# Tuning a minibinder against an HTH cro/C1-type protein

The target is an HTH cro/C1-type domain-containing protein from Actinomycetes. Its binding site combines a largely nonpolar helical surface with an exposed strand.

Target sequence: MNHSQWKTRRTRRLLGETVEESPAYVEAGYALALGQAVYDRRTALGLSQTELARRAGMTQPQISTIEGGDSVPTLALLTRLAGALDASLSIRLDDGDAAFVFTPHHRPQPDETSTGGHSSAA

Starting minibinder, 66 residues: SSLEELKDEAFEIAQMIVRSDDLSEAIREWLKGEGDRQKAAGATVLEVDIEDLKEFVEEYRRRKNQ

The predicted pose of the binder on its target:
């Protein structure tokens, strides 16, 4: 076993081919990252799963499956999902994680009447 | 070395969402170019816009159809 191959192999040694290369294991990591990003963005917009599904041309069970981290949708569905969430979608990779990041087309910043921590509940 | 593993991971994700064996090499080369450009600009995080990937796939298929 080559020791230098073990030190940064999150893809090959921890998440990738040499530790566990089952398709389910690899997909689970990416699906969880996407599910969290979708949930966070949907709830930031105040949308129900049913309303998001309607916007994206999908079904509510499909949204629930994605948010639960049970699958990674195809490119076509991801593009529609990003549009329905009023955002662009990117894959961000750093030394520890794959992440799916929704960047709002219009940053959902509260105006001066809903700033920060004193009127966000409205 | 860690950038190279990030490129491999980006390819795995792209392959899952494009789901096309005939595009695999083209996607790998495109992602390498994206990673190299971002690294040269000082990035320590690789970031790939899904719309840019979609445009690359459409352009690649258009070119092959000539």
């Amino acid at each position: 076993m080559n020791h230098s191959q073990w030190k940064t192999r999150r893809t090959r040694r921890l998440l990738g081919e040499t530790v566990e290369e089952s398709p389910a294991y690899v997909e689970a990591g990416y699906a969880l990252a996407l599910g969290q990003a979708v949930y966070d963005r949907r709830t930031a917009l105040g949308l129900s799963q049913t309303e998001l599904a309607r916007r994206a041309g999908m079904t509510q069970p499909q949204i629930s499956t994605i948010e639960g981290g049970d699958s990674v949708p195809t490119l076509a569905l991801l593009t529609r999902l990003a549009g329905a969430l009023d955002a662009s979608l990117s894959i961000r990779l750093d030394d520890g994680d794959a992440a799916f990041v929704f960047t709002p087309h219009h940053r959902p910043q509260p105006d001066e009447t809903s700033t920060g921590g004193h009127s966000s509940a409205a | 070395s860690s950038l190279e593993e990030l490129k491999d991971e980006a390819f795995e994700i792209a392959q899952m969402i494009v789901r096309s064996d005939d595009l695999s090499e083209a996607i790998r080369e495109w992602l390498k170019g994206e990673g190299d450009r971002q690294k040269a600009a000082g990035a320590t995080v690789l970031e790939v816009d899904i719309e840019d990937l979609k445009e690359f796939v459409e352009e690649y298929r258009r070119r092959k159809n000539q």

The binder's first helix lays I13, M16 and I17 across a surface that includes target Y30, L75, L78 and I91. Binder L46, V48 and I50 form backbone hydrogen bonds with target L93, I91 and L89, while the third helix covers target L75 and T79. Below, residues belong to the binder unless marked as the target's.

All structures and outcomes here are computed, not measured.

## E12Y and K54H

Does predicted binding go down after E12Y and K54H?

No, it goes up. In the third helix, H54 keeps lysine's contacts with target L75 and T79, reaches target A76 and hydrogen bonds to the threonine. A compact polar ring plausibly suits this spot. In the first helix, Y12 gives up a hydrogen bond to target Y30 but adds contact with target V26. E9's salt bridge to target R10 and I17's backbone bond to target L75 disappear. Both mutations are carried forward.

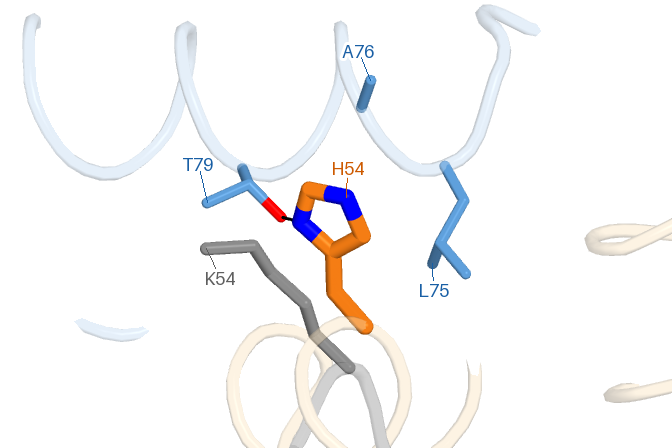
K54H beside target L75, A76 and T79, with the old side chain gray, the new one orange and target residues blue. Throughout, dashed lines are the polar contacts of just the one model drawn; only those that persist from model to model count as bonds in the text.

## I17L and L46E

Is the I17L, L46E candidate worth synthesizing for tighter binding?

No, it is predicted to bind worse. L17 still touches target L75 and L78, and E46 keeps the strand pairing with target L93, although E9 loses contact with that leucine. Placing a charge against a nonpolar side chain may cost something, but the contacts explain little.

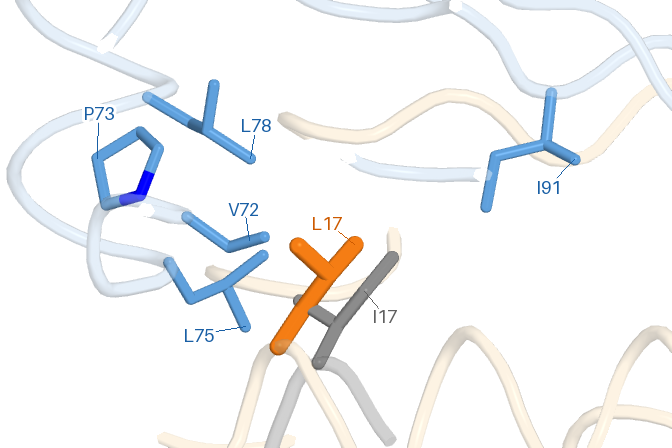
I17L near target L75 and L78.

## V48N and H54Q

How does binding shift, if at all, with V48N and H54Q?

It is predicted to fall sharply, and the complex cannot be modelled reliably. V48 pairs with target I91, and asparagine favors strands less than valine does, so the pairing may suffer. Removing histidine from beside target T79 could also contribute.

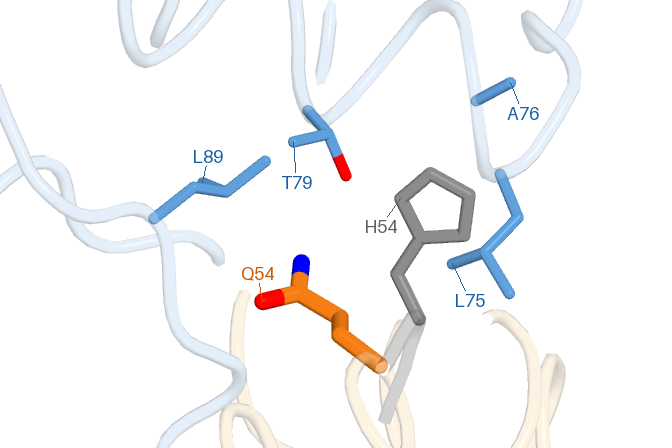
H54Q laid onto the earlier design's pose, near target L75, A76 and T79.

## V45K and H54L

Do V45K and H54L lower predicted binding?

Yes, they do. In the loop before the strand, K45 keeps valine's neighbors but brings a positive charge close to target R92, which probably repels it. L54 loses the hydrogen bond to target T79 and the contact with target A76. Either change could be responsible.

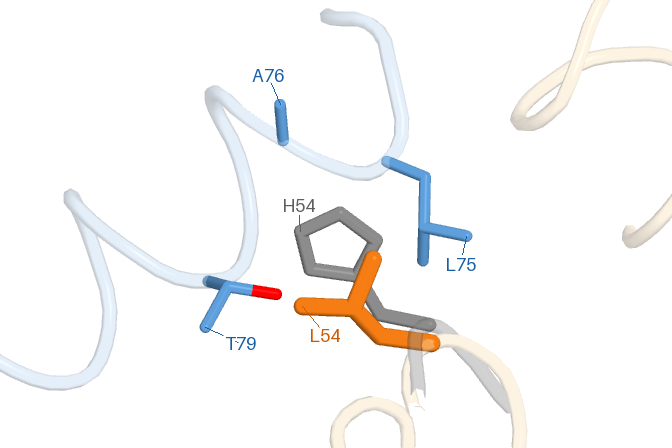
H54L beside target L75, A76 and T79.

## I13F, I17L and V45W

If tighter binding is the goal, are I13F, I17L and V45W worth making?

No, weaker binding is expected. In the first helix, F13 trades target W6 for target F100, while L17 and W45 keep the previous partners. New contacts appear elsewhere, including I50 with target L78, so the contacts offer no clear reason for the decline.

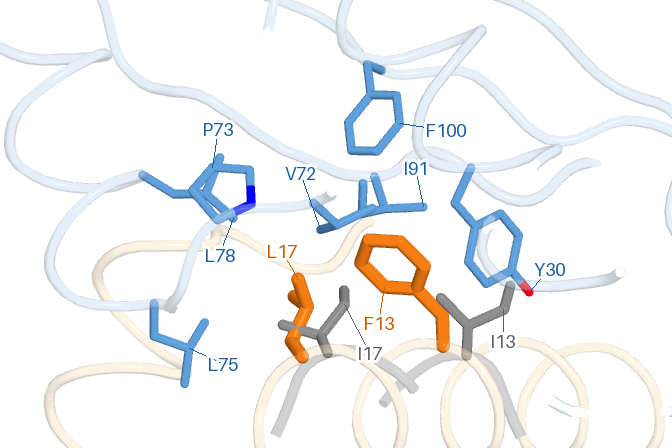
I13F and I17L among target Y30, L75, L78, I91 and F100.

## E5Q, Y12T and I17F

Which way, if any, do E5Q, Y12T and I17F move binding?

Predicted binding stays about level. F17 reaches further than isoleucine, adding target L34, V72 and F100 and restoring the backbone bond to target L75. The small T12 surrenders most of tyrosine's packing against target V26 and Y30, and position 5 has no lasting contact either way. Gains and losses may cancel, and the mutations are not kept.

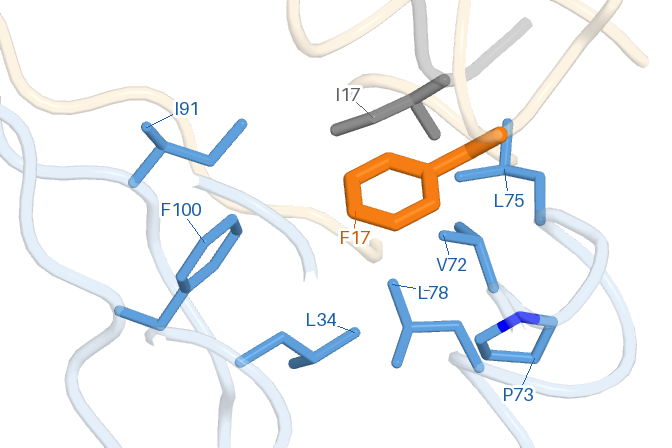
I17F among target L34, V72, L75, L78 and F100.

## L6R and H54D

Is binding expected to drop after L6R and H54D?

Yes, it is. The short, charged D54 retains only target L75, losing target A76 and T79. Early in the first helix, R6 keeps leucine's contacts and adds a hydrogen bond to the backbone of target D94, while I17 regains its backbone bond. The lost contacts make position 54 the likelier cause.

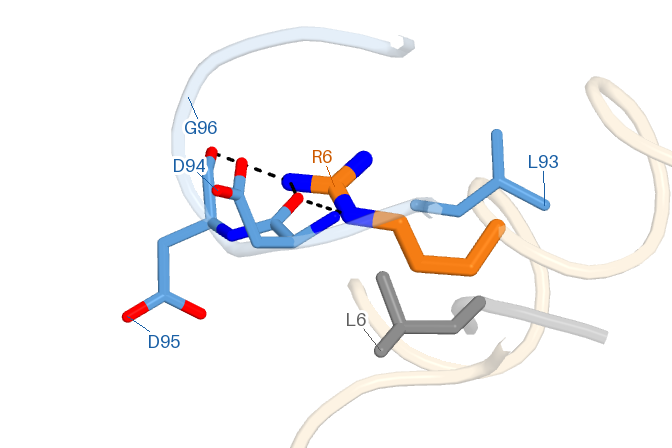
L6R beside target L93, D94 and D95.

## E9N, D49M and I50E

Does a candidate with E9N, D49M and I50E merit synthesis?

No, it is predicted to bind far worse. N9 adds hydrogen bonds to target Y30 and L93, and M49 settles against target S88 and S90. E50 keeps its backbone pairing and bonds to target T79, but leaves target I91 and puts a carboxylate among target L75, L78 and L89. Burying that charge may outweigh the new bonds.

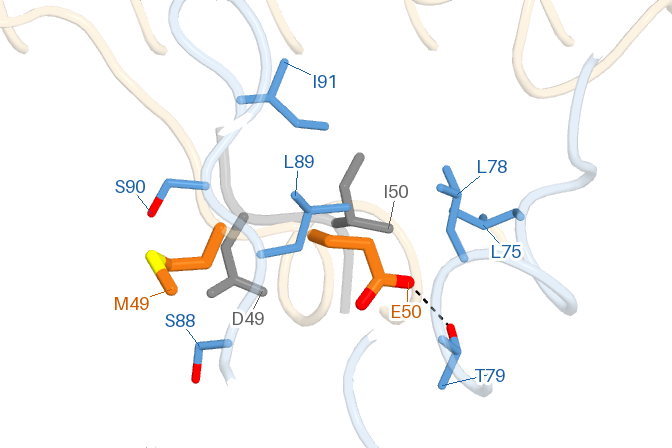
I50E and D49M near target L78, T79, S88, L89 and S90.

## L6F, I17Y and E47Y

What happens to binding with L6F, I17Y and E47Y?

The prediction shifts downward. On the strand, Y47 rests against target R92 but cannot reproduce glutamate's salt bridge. F6 loses target D94, Y17 adds target V72, and H54 loses its packing against target T79. The missing charge pair is one plausible cause among several.

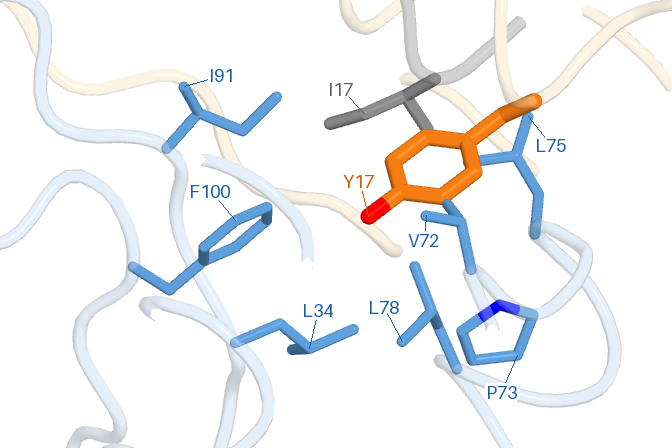
I17Y near target V72, L75 and L78.

## M16L and L46M

Does modelled binding weaken with M16L and L46M?

No, it stays about level. L16 meets target E27 and Y30 as methionine does. M46 keeps the backbone bond to target L93 without the packing, and E47's salt bridge lapses. Both positions seem to tolerate these nonpolar swaps, but the best design so far is unchanged.

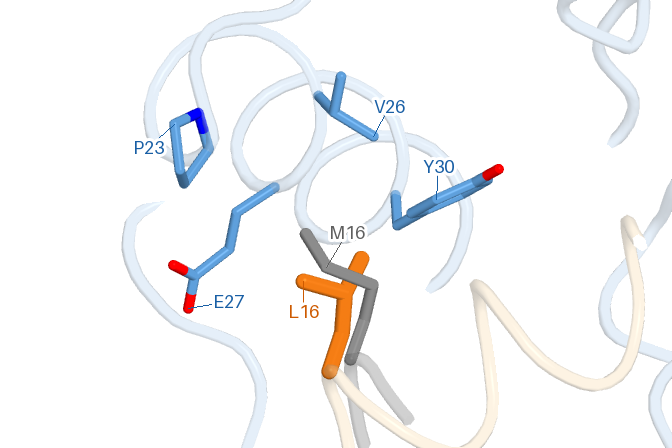
M16L beside target E27 and Y30.

## I17K and L53V

Would I17K with L53V be worth making for a tighter complex?

No, computed binding is far worse, with no dependable placement of the binder. In the best design so far, I17 and the third helix's L53 both lean on target L75. Lysine probably introduces charge into that greasy patch, while the shorter valine may cover less of it.

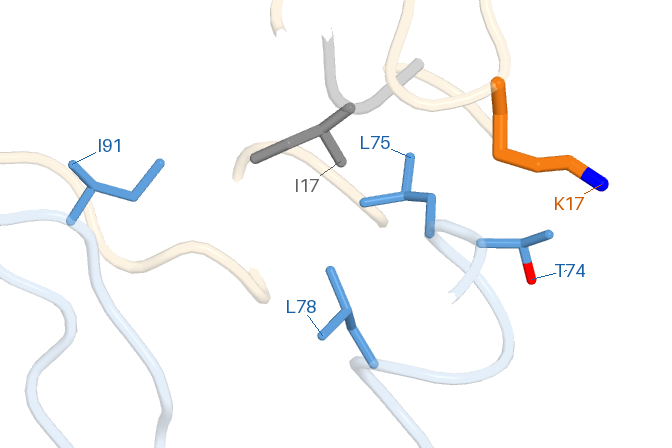
I17K laid onto the earlier design's pose, near target L75, L78 and I91.

## I17R, R19K and L53R

How does binding respond to I17R, R19K and L53R?

It is predicted to drop steeply, and the binder's position is too uncertain to assign contacts. R19, in a loop, only grazes target E27 and V72, and lysine preserves its charge. The arginines replacing nonpolar partners of target L75 are therefore the stronger suspects.

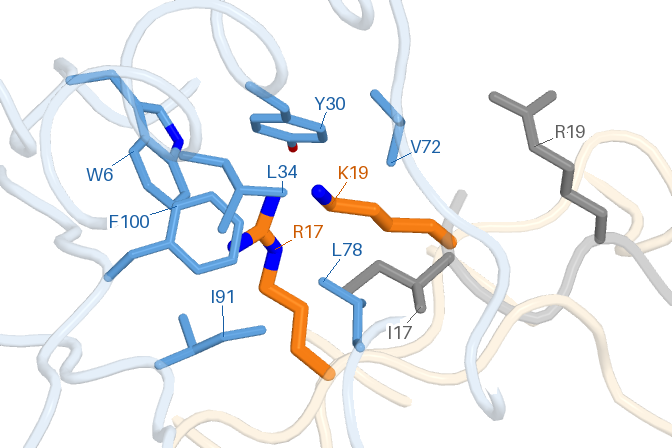
I17R and R19K laid onto the earlier design's pose, near target Y30, V72 and L78.

## E5Q, V18M and L53F

Does predicted binding fall with E5Q, V18M and L53F?

Yes, it falls. Q5 still makes no lasting contact, M18 meets target L75 more fully than valine, and F53 keeps that same partner. Larger side chains might crowd the target leucine, although the contacts do not establish this.

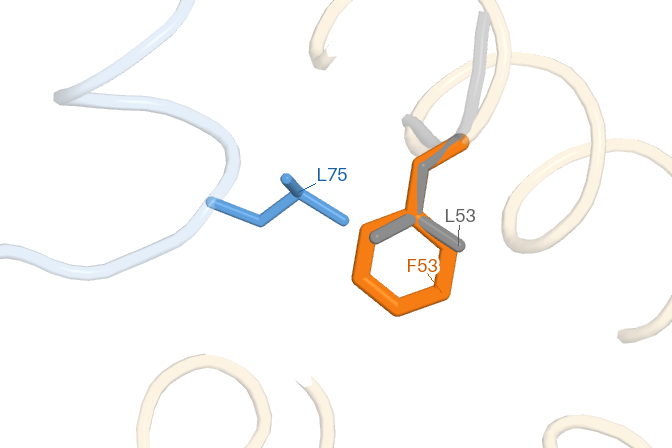
L53F beside target L75.

## L6S and H54K

Is the L6S, H54K candidate a good prospect for synthesis?

No, it is expected to bind less well. S6 hydrogen bonds to the backbone of target L93 but sacrifices packing against target L93 and D94. K54 loses target A76 and the hydrogen bond to target T79. I17's backbone bond returns, apparently without compensating.

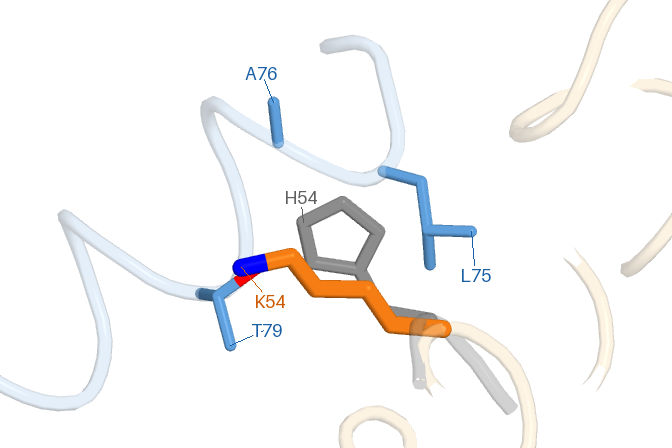
H54K beside target L75, A76 and T79.

## L6R, I17M and V45S

How does binding shift, if at all, with L6R, I17M and V45S?

The prediction shifts upward. R6 preserves leucine's packing and adds a salt bridge to target D95. Flexible, nonpolar M17 keeps target L75 and L78, reaches target V72 and restores the backbone bond. S45 releases target R92 but stays against target D94. Charge pairing and fuller packing may both help, though neither is tested alone. All three mutations are carried forward.

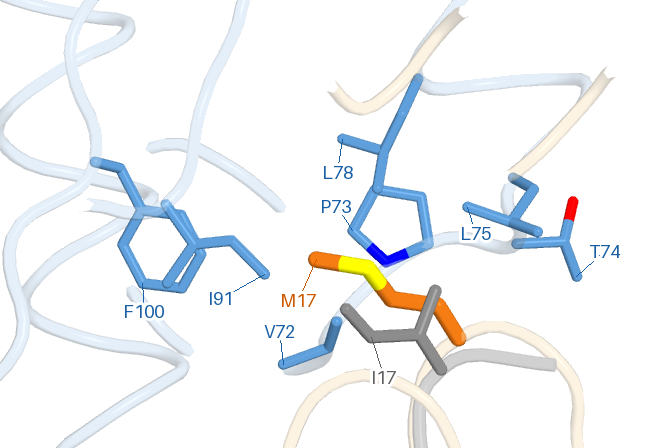
I17M among target V72, L75 and L78.

## Y12E and D49N

Do Y12E and D49N reduce predicted binding?

No, they raise it, and both are kept. Restoring E12 leaves only glancing contact with target V26 and Y30, and N49 brushes target S88, L89 and S90 as lightly as aspartate does. The contacts do not explain the gain, but it suggests that the earlier success of E12Y with K54H owes more to histidine.

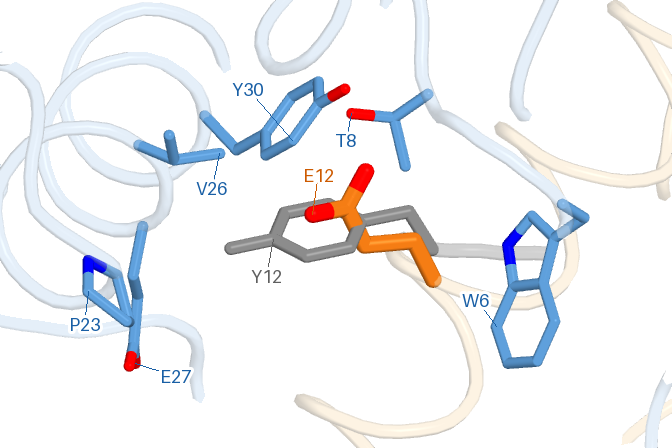
Y12E near target V26, E27 and Y30.

## R28N and E47Q

Are R28N and E47Q worth making for higher affinity?

No, predicted affinity is lower than for the best design so far. Q47 still touches target R92 but loses the salt bridge, and N28, in the second helix, loses a faint contact with target W6. E12 regains its hydrogen bond to target Y30. Losing the negative charge at 47 is a plausible cause, consistent with the E47Y candidate.

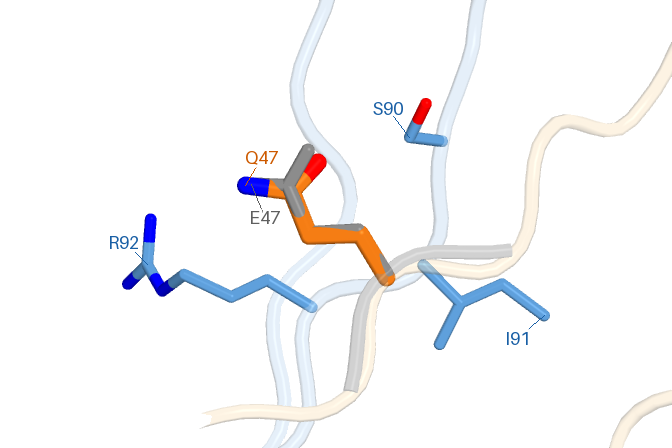
E47Q beside target S90, I91 and R92.

## E9V and N49Y

Does binding move either way with E9V and N49Y?

The prediction hardly moves. V9 keeps target L93 and gains target T8, while E12 takes over hydrogen bonding to target Y30. Y49 lies against target S88 and S90, but R6's salt bridge and V48's packing against target I91 are lost. These exchanges may balance, and neither mutation is kept.

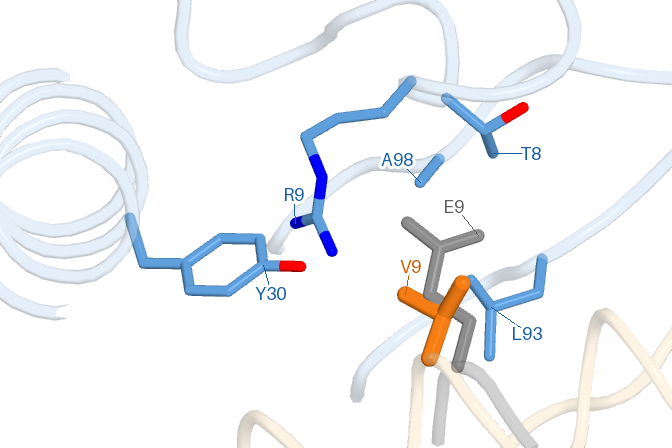
E9V near target T8, Y30 and L93.

## The resulting design

The best design overall is the Y12E, D49N candidate. It differs from the start by L6R, I17M, V45S, D49N and K54H, is predicted to bind far better, and has a confidently modelled interface.

Final sequence: SSLEERKDEAFEIAQMMVRSDDLSEAIREWLKGEGDRQKAAGATSLEVNIEDLHEFVEEYRRRKNQ

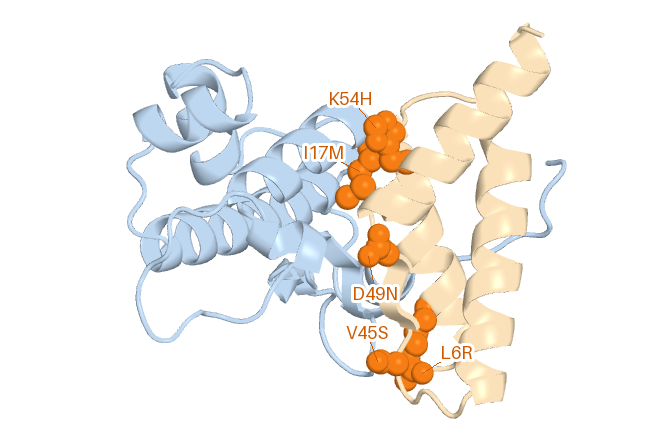
The final complex, with the target pale blue, the binder pale orange and side chains that differ from the start as orange spheres.

## What this target wants from a binder

The predictions favor a nonpolar center, with I13, M16, M17, I50 and L53 covering target Y30, V72, L75, L78, L89 and I91. Methionine appears to suit position 17, and phenylalanine seems tolerated. Alongside, L46, V48 and I50 pair with the target strand through their backbones.

Around that center, they favor matched polar partners: histidine at 54 for target T79, glutamate at 47 for target R92, and arginine at 6 for target D95. Position 12 appears not to need a large ring.

Because the mutations come in groups, individual preferences remain inferences. The predictions argue most strongly against charge at 17, 50 or 53 and asparagine at 48. They also discourage leucine at 17, lysine at 45, and replacing H54 or E47. They favor chemistry that matches the local surface over simply adding contacts.